# Reading an antibody interface with the RNA helicase DbpA

Target sequence, from the ATP-dependent RNA helicase DbpA of Pseudomonadota: MGSEPEWHTLGSLQSGNEAPLVPPMVTLQILGGRKEKIRPGDVLGALTGEAGFTREQVGKITVTDQSTYVAVARDIAADAVRKLSAGKVKGKVVKVRALRD

Starting antibody Fv: VH: QVQLVESGGGVVRPGRSLRLSCAASGFTLSKYHMNWVRQAPGKGLEWVAYIPRKGDVKYYRDSVKGRFTISRDDSKNTLYLQMNSLRTEDTAVYYCAREGYSGGSSSSDYFGMNVWGLGTTVTVSS VL: DIVMTQSPLSLSVTPGEPASISCRSSQSLDFAGQLYLVDWYLQKPGHSPQLLIYLTSDRASGVPDRFSGSGSGTEYTLKISRVEAEDVGVYYCMQYLPYPLTFGQGTKLEIK

Predicted starting complex, target first:
Amino acid sequence: MGSEPEWHTLGSLQSGNEAPLVPPMVTLQILGGRKEKIRPGDVLGALTGEAGFTREQVGKITVTDQSTYVAVARDIAADAVRKLSAGKVKGKVVKVRALRD
Amino acid sequence: QVQLVESGGGVVRPGRSLRLSCAASGFTLSKYHMNWVRQAPGKGLEWVAYIPRKGDVKYYRDSVKGRFTISRDDSKNTLYLQMNSLRTEDTAVYYCAREGYSGGSSSSDYFGMNVWGLGTTVTVSS
Amino acid sequence: DIVMTQSPLSLSVTPGEPASISCRSSQSLDFAGQLYLVDWYLQKPGHSPQLLIYLTSDRASGVPDRFSGSGSGTEYTLKISRVEAEDVGVYYCMQYLPYPLTFGQGTKLEIK
């Protein structure tokens, strides 16, 4: 018997009023990663410092060699892209975009 | 120079109220999340309350919840702690503390309570 | 509430010698699988607290490099490679993963 898909029971608990099933987090891509010496703390610092978001609005951070991914609360995603793009991460201007679901 | 100065402490009887103020100078309060931390005589540090930059979702330690209210008036560059129904166990030096520092290029500018006030003493006794 | 347990509660150190202070949390302080939300503070006699270390291992601005922090999960350590007279005071770890924020009980460092 193969493993069950992760979604088959959660939908019924979350759909009591027929709201669309939209993930609570949006992933942002920062163009820059380990090659630019970006650490997860630099990303969290940029979001909770200059951008002014709270730690609770920030989710998983994944640093790869060339890109960094960070989950943010959906209601702040557009604002986070604007503020990170206008500011700095690890003291560097970076390009940032929200990834589609 | 960056500075926080608390005021409004004093000696009061149990059940009374005090309002602490924390005046910020050398920086714009509206850019920062803020905390109150207290220290009873001869004891360690104890976190009391948190208010984010936007002032929307506040947190309190359980022993003060419902009695204390943290607030900010960014137009006056001032943080407040309204303390109602004071108890003898609230006796402490109260510090305000700035969380993070915007505008820096290193992570040390974004984390930790990196600016503390001088403290104001609250004594609750019968 | 997360309990932070420091050891030792006091230290007497000869100047120039190393010191090590540990802090154990009642549950893991992992944030996002990569960050451990622990700060270290020093309160010198008669002074307000000051930040030394944030995010377990990062030194705050102006803190000498003889101070270092490490840890993960439930175990965290502050090390001073060579203690100086100005290092006297009480050291606190603090977790900031969930509210309420909680401090350890403090470690008093003295020079002998």
């Amino acid at each position: 018997m193969g493993s069950e898909p992760e979604w088959h029971t959660l939908g019924s608990l979350q759909s009591g009023n027929e709201a669309p099933l939209v993930p609570p987090m949006v992933t942002l891509q920062i163009l820059g990663g380990r090659k630019e010496k970006i650490r997860p703390g630099d990303v969290l610092g940029a979001l909770t410092g200059e951008a002014g978001f709270t730690r609770e609005q920030v989710g998983k951070i994944t640093v790869t060699d060339q890109s960094t991914y960070v989950a943010v609360a959906r209601d702040i995603a557009a604002d986070a892209v604007r503020k990170l793009s206008a500011g700095k991460v690890k003291g560097k201007v970076v390009k940032v975009r929200a990834l589609r679901d | 120079q960056v500075q926080l100065v608390e005021s409004g402490g004093g000696v009061v009887r149990p059940g009374r109220s005090l309002r602490l103020s924390c005046a910020a100078s050398g920086f714009t309060l509206s850019k920062y999340h803020m905390n109150w931390v207290r220290q009873a005589p001869g004891k360690g540090l104890e976190w009391v309350a948190y208010i984010p930059r936007k002032g929307d979702v506040k947190y309190y330690r359980d022993s003060v919840k419902g009695r204390f209210t943290i607030s900010r008036d960014d137009s006056k560059n001032t943080l407040y702690l309204q303390m109602n129904s004071l108890r003898t166990e609230d006796t402490a030096v109260y510090y305000c503390a700035r969380e993070g520092y915007s505008g820096g290029s290193s992570s040390s500018d974004y984390f930790g309570m990196n600016v503390w006030g001088l403290g104001t003493t609250v004594t609750v006794s019968s | 509430d997360i309990v932070m347990t420091q050891s030792p509660l006091s230290l007497s150190v000869t100047p120039g010698e190393p010191a090590s202070i540990s802090c154990r949390s009642s549950q893991s302080l992992d944030f996002a699988g990569q960050l451990y939300l622990v700060d270290w503070y020093l309160q010198k006699p008669g002074h307000s607290p000051q930040l030394l270390i944030y995010l377990t291992s990062d030194r705050a601005s102006g803190v000498p490099d003889r101070f270092s922090g490490s840890g993960s999960g439930t175990e965290y350590t502050l090390k001073i490679s060579r203690v100086e007279a100005e290092d006297v005071g009480v050291y606190y770890c603090m977790q900031y993963l969930p509210y309420p924020l909680t401090f350890g009980q403090g470690t008093k460092l003295e020079i002998k």

The site runs from target Arg39 through a glycine-rich helix (Pro40 to Thr48), a loop (Gly49 to Thr54) and Arg55 to a strand (Gly59 to Thr62), and also takes in the loop from Lys88 to Gly91.

Binder residues carry H: for the heavy chain or L: for the light chain, and residues without a prefix belong to the target. Numbering is sequential along each chain and follows no antibody scheme. All structures and outcomes here are computed predictions, unconfirmed by experiment. Each variant is compared with the working design, the best one up to that point.

## The rim of the site

Q: Is changing L:leucine 37 to isoleucine worth it?

A: Probably not; binding is predicted to fall sharply. L:Leu37, in CDR-L1, only grazes Arg55, yet with isoleucine the binder cannot be placed reliably on the target. So slight a contact does not explain the loss, though branching nearer the backbone may disturb the loop.

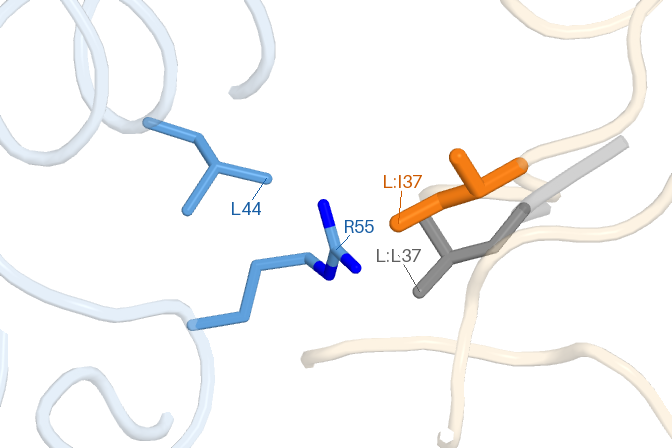
L:leucine 37 (gray) to isoleucine (orange), with target Leu44 and Arg55 in blue. Only one of the repeated predictions is pictured each time, with dashes for its possible hydrogen bonds; only those that persist from model to model count as bonds in the text.

Q: Is H:serine 106 to aspartate a help, a hindrance or neither?

A: Neither, really, in the prediction. H:Ser106 in CDR-H3 has no steady partner, and aspartate merely brushes Lys90. H:Tyr101 gains contact with Glu50 while H:Ser105 loses its backbone hydrogen bond to Gly91, changes that may cancel. Serine stays.

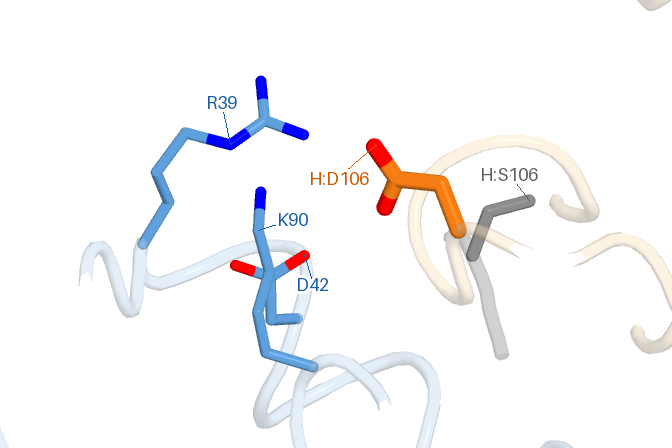
H:serine 106 to aspartate, with target Arg39, Asp42 and Lys90.

Q: Does H:tyrosine 59 to phenylalanine give a stronger or weaker binder than the working design?

A: Weaker, as modelled. H:Tyr59 in CDR-H2 makes only glancing contact with Glu56, and without its hydroxyl the binding arrangement becomes uncertain. The contacts offer no clear reason.

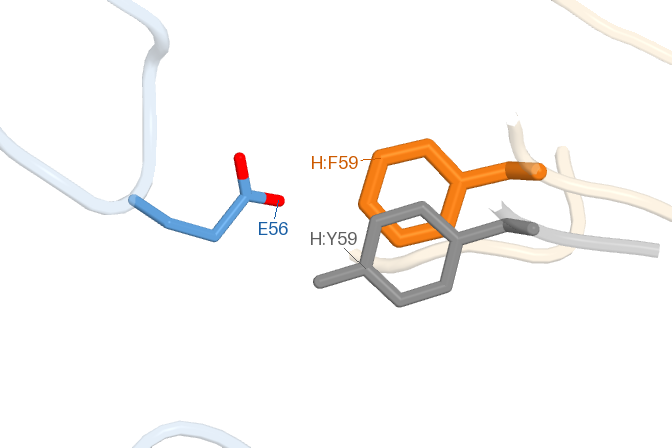
H:tyrosine 59 to phenylalanine, with target Glu56.

## The light chain near Pro40 and Arg55

Q: Is pairing L:glutamine 34 to methionine with L:leucine 35 to tryptophan harmful or helpful?

A: Very harmful, the prediction suggests. In CDR-L1, L:Gln34 rests on Pro40 and hydrogen-bonds to the Ile61 backbone, while L:Leu35 lies against Pro40, Gly41 and Leu44. The variant has no dependable placement. Losing the polar amide or crowding the helix could be responsible, but the substitutions are not tested apart.

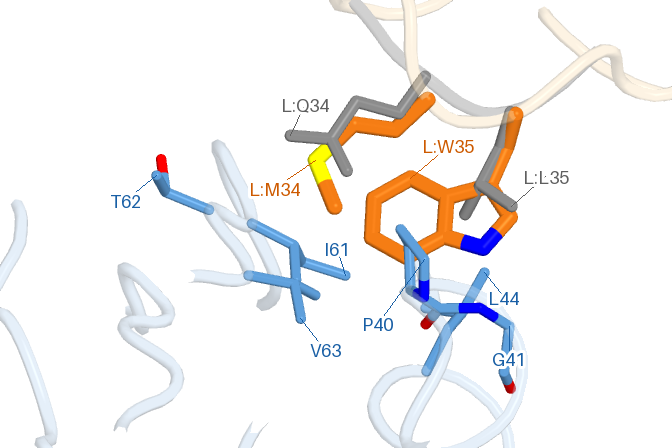
L:glutamine 34 to methionine and L:leucine 35 to tryptophan, laid onto the earlier pose, with target Pro40, Gly41, Leu44 and Ile61 to Val63.

Q: Is L:tyrosine 96 to tryptophan worth making?

A: Probably, yes. A gain in binding is predicted. Both residues hydrogen-bond to Arg55 through the CDR-L3 backbone, and the H:Ser105 bond to Gly91 is lost, so the contacts do not account for the gain. The larger ring may fill space better. L:Trp96 enters the working design.

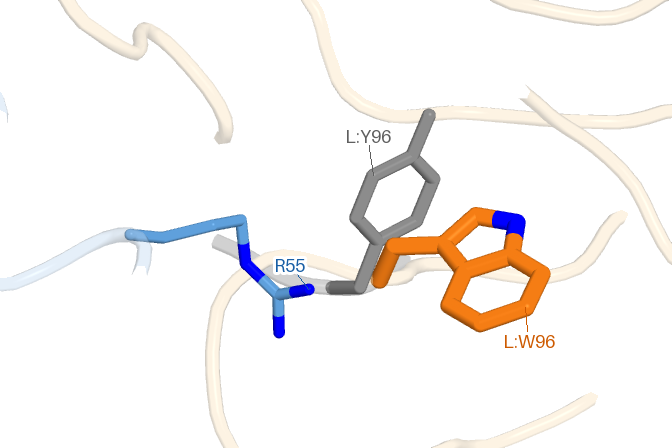
L:tyrosine 96 to tryptophan, with target Arg55.

Q: What is the verdict on L:tryptophan 96 to aspartate together with L:tyrosine 99 to lysine?

A: A hindrance to predicted binding. L:Asp96 keeps the backbone bond to Arg55 and adds a salt bridge, while L:Lys99 pairs with Glu56 where tyrosine only skimmed Arg55. The binder shifts, gaining heavy-chain contacts along Gly52 to Thr54 but losing backbone bonds from L:Ala32 to Ile61 and from L:Leu97 to Arg55. The new charge pairs seemingly cannot repay the lost rings and bonds, and the working design keeps both aromatics.

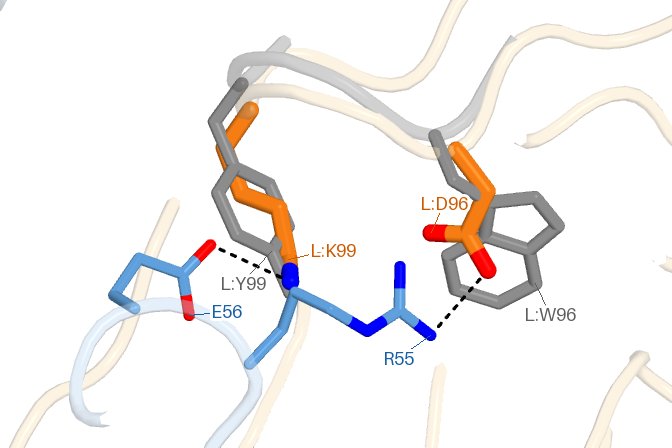
L:tryptophan 96 to aspartate and L:tyrosine 99 to lysine, with the old binder laid onto the new pose beside target Arg55 and Glu56.

## Around Arg39, the Gly52 loop and Arg55

Q: Is the variant combining H:proline 52 to arginine and L:aspartate 58 to glutamate stronger or weaker?

A: Stronger, by prediction. H:Pro52 in CDR-H2 has no lasting target contact, whereas arginine reaches the Gly52 backbone with a hydrogen bond. In CDR-L2, glutamate preserves aspartate's salt bridge to Arg39.

Elsewhere, CDR-H3 gains backbone bonds to Glu50, Lys90 and Gly91, and H:Lys54 no longer sits near the like-charged Lys83, although H:His33 loses its bond to Thr48. Neither substitution can be credited alone, and both are carried forward.

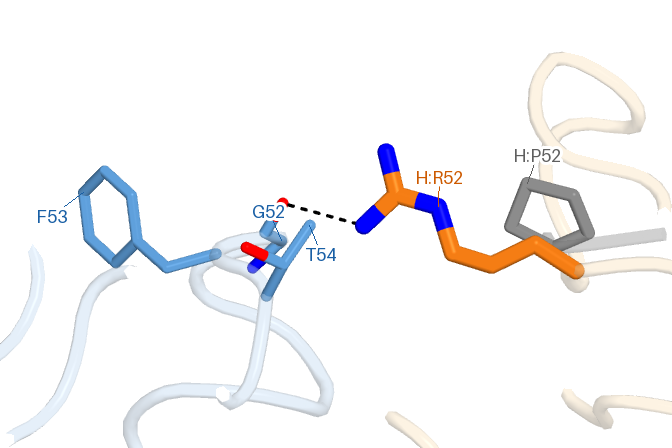
H:proline 52 to arginine, with target Gly52, Phe53 and Thr54.

Q: Is L:leucine 97 to tyrosine harmful or helpful?

A: Apparently harmful, with a large predicted loss. L:Leu97 hydrogen-bonds to Arg55 through its backbone, and tyrosine instead leans against Arg55 and Glu56. Arg55 finds new partners in H:Glu99 and L:Tyr99, while H:Lys54 again approaches Lys83. The ring may displace Arg55 from a better arrangement.

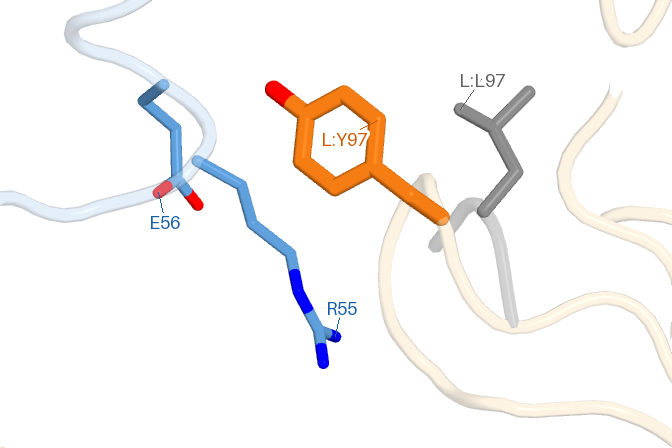
L:leucine 97 to tyrosine, with target Arg55 and Glu56.

Q: Is it worth changing H:arginine 53 to leucine?

A: Probably, yes; binding is expected to improve. In the working design H:Arg53 hardly reaches Gly49 and Glu50, whereas leucine settles against both. Neighbouring H:Arg52 now lies against Gly52 and adds a bond to the Phe53 backbone, though H:Ser105 loses its bond to Gly91. A shorter, nonpolar side chain may let CDR-H2 sit more snugly. L:Trp96, L:Glu58 and H:Arg52 are now joined by H:Leu53.

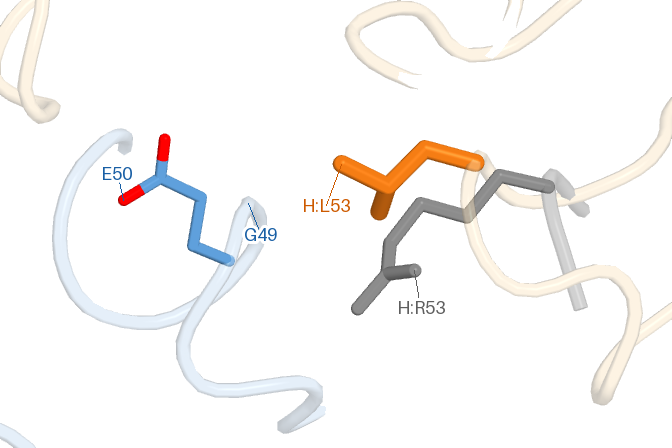
H:arginine 53 to leucine, with target Gly49 and Glu50.

Q: Would H:arginine 52 to alanine help, hinder or do neither?

A: It is predicted to hinder greatly. Alanine loses the hydrogen bonds to Gly52 and Phe53 and makes no steady contact of its own, while H:Lys54 moves near Lys83. This stretch of target backbone seems to reward a long hydrogen-bond donor.

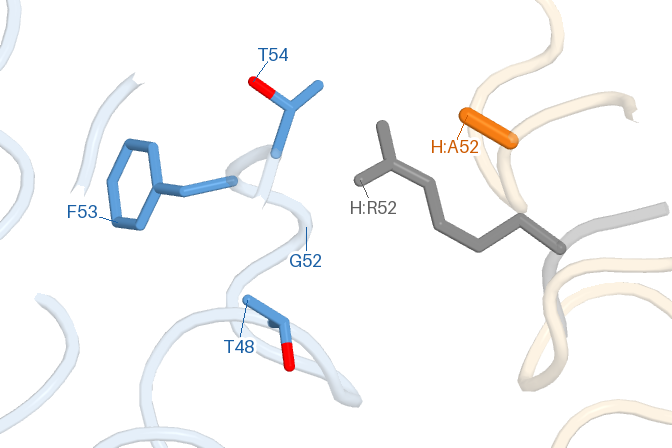
H:arginine 52 to alanine, with target Thr48, Gly52, Phe53 and Thr54.

## The strand edge and CDR-H3

Q: Does L:alanine 32 to methionine make the binder stronger or weaker?

A: Much weaker, as computed. L:Ala32 nestles against Lys60 and Ile61 and shares a backbone hydrogen bond with Ile61. Methionine contacts Gly59 and Lys60 without that bond. The binder shifts, L:Phe31 leaves Arg55 and Val58, and H:Arg52 lets go of Phe53. A small residue is probably what allows the two backbones to meet.

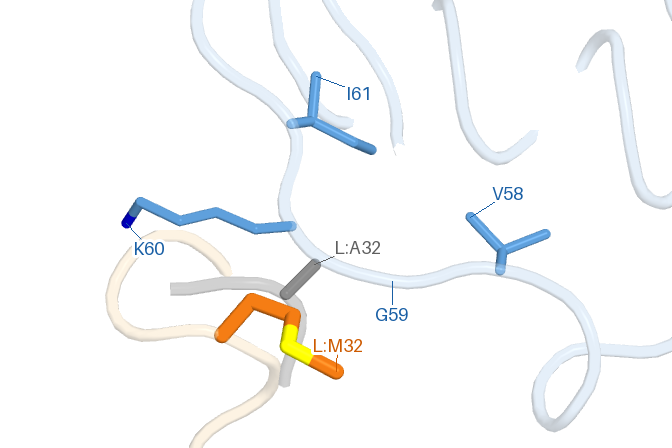
L:alanine 32 to methionine, with target Val58, Gly59, Lys60 and Ile61.

Q: Is H:glycine 103 to arginine plus L:phenylalanine 31 to tryptophan harmful or helpful?

A: Very harmful to modelled binding. H:Gly103 only brushes Asp42, Ala46 and Lys90, and arginine forms a salt bridge with Glu50. L:Trp31 keeps phenylalanine's contacts with Leu44 and Val58 but trades Arg55 for Gly59 and Ile61. The binder moves, and H:Arg52, L:Ala32 and L:Leu97 lose their respective bonds to Phe53, Ile61 and Arg55. Added bulk at either position could be the cause.

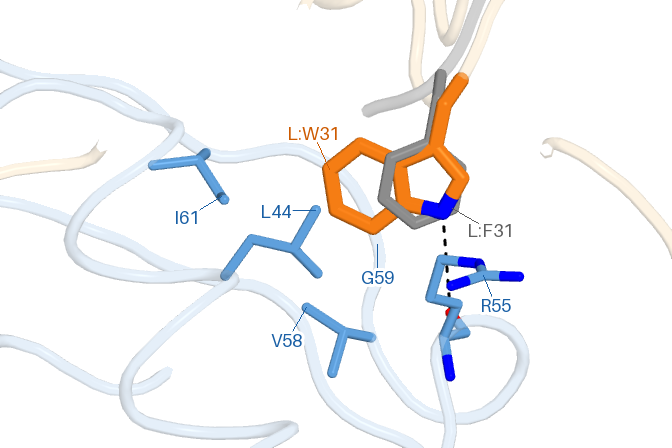
L:phenylalanine 31 to tryptophan, with target Leu44, Arg55, Val58, Gly59 and Ile61.

## CDR-L2 and CDR-L3

Q: Is L:glutamate 58 to threonine worthwhile?

A: Probably not; a steep fall in binding is predicted. The salt bridge to Arg39 dwindles to a faint touch, and H:Lys54 nears Lys83. Short, neutral threonine is presumably a poor partner for the arginine.

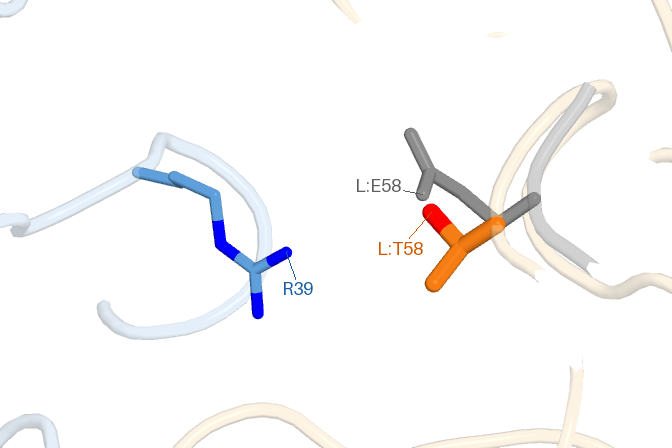
L:glutamate 58 to threonine, with target Arg39.

Q: Taken together, are L:glutamate 58 to arginine and L:leucine 97 to phenylalanine a help, a hindrance or neither?

A: A major hindrance, in the prediction. L:Arg58 replaces the salt bridge with a like charge beside Arg39, and L:Phe97 rests on Arg55 and Glu56 without leucine's backbone bond. The heavy chain gains contact with Gly52 but loses links to Phe53 and Gly41. Each substitution resembles an earlier unfavorable one, so both may contribute.

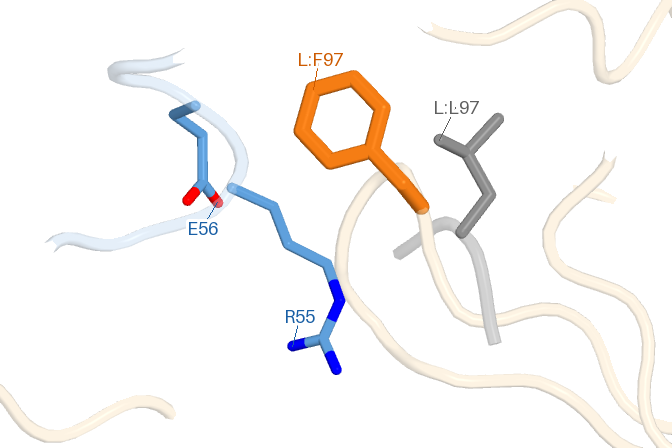
L:leucine 97 to phenylalanine, with target Arg55 and Glu56.

Q: Is the L:leucine 55 to proline variant stronger or weaker than the working design?

A: Far weaker, by prediction. L:Leu55 scarcely meets Gly41, yet with proline no reliable complex emerges. That contact explains little; proline may distort the CDR-L2 backbone.

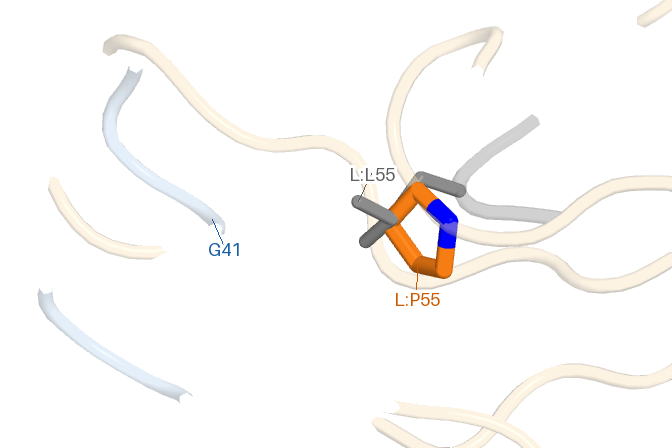
L:leucine 55 to proline, with target Gly41.

## The whole interface

The best design overall carries H:Arg52, H:Leu53, L:Glu58 and L:Trp96. It is predicted to bind far better than the start, with a confidently modelled interface.

Final sequence: VH: QVQLVESGGGVVRPGRSLRLSCAASGFTLSKYHMNWVRQAPGKGLEWVAYIRLKGDVKYYRDSVKGRFTISRDDSKNTLYLQMNSLRTEDTAVYYCAREGYSGGSSSSDYFGMNVWGLGTTVTVSS VL: DIVMTQSPLSLSVTPGEPASISCRSSQSLDFAGQLYLVDWYLQKPGHSPQLLIYLTSERASGVPDRFSGSGSGTEYTLKISRVEAEDVGVYYCMQWLPYPLTFGQGTKLEIK

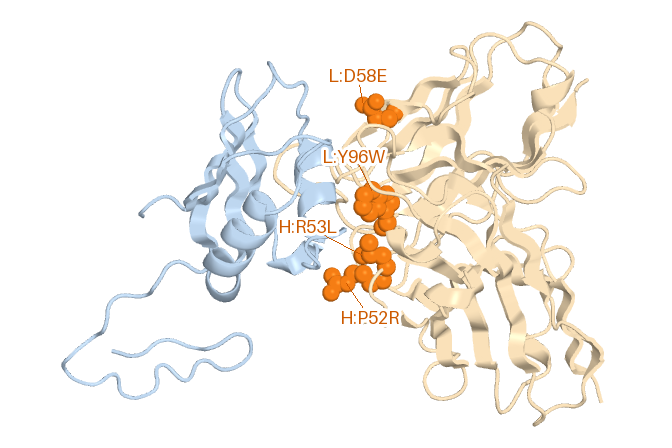
The final complex, with the target pale blue, the binder pale orange and side chains that differ from the start as orange spheres.

The predictions favor a binder that fits closely against this target's backbone. At the loop from Gly49 to Phe53, that means a long hydrogen-bond donor, H:Arg52, beside a nonpolar H:Leu53. At the strand, it means a small L:Ala32 and a polar L:Gln34, both bonded to Ile61. Hydrophobic L:Phe31, L:Leu35 and H:Phe111 cover the helix around Leu44.

The target's arginines call for different partners. Arg39 is best served by an acid such as L:Glu58. Arg55 favors backbone bonds from L:Leu97 and L:Trp96, with the large aromatic tryptophan also resting against Leu44 and Arg55 in the final model.

The predictions disfavor enlarging L:Ala32, putting a ring in place of L:Leu97, truncating H:Arg52, removing the charge of L:Glu58, and gaining salt bridges at the expense of backbone bonds. They also favor keeping L:Leu37, L:Leu55 and H:Tyr59, where the substitutions tried are costly even though these residues make little contact with the target.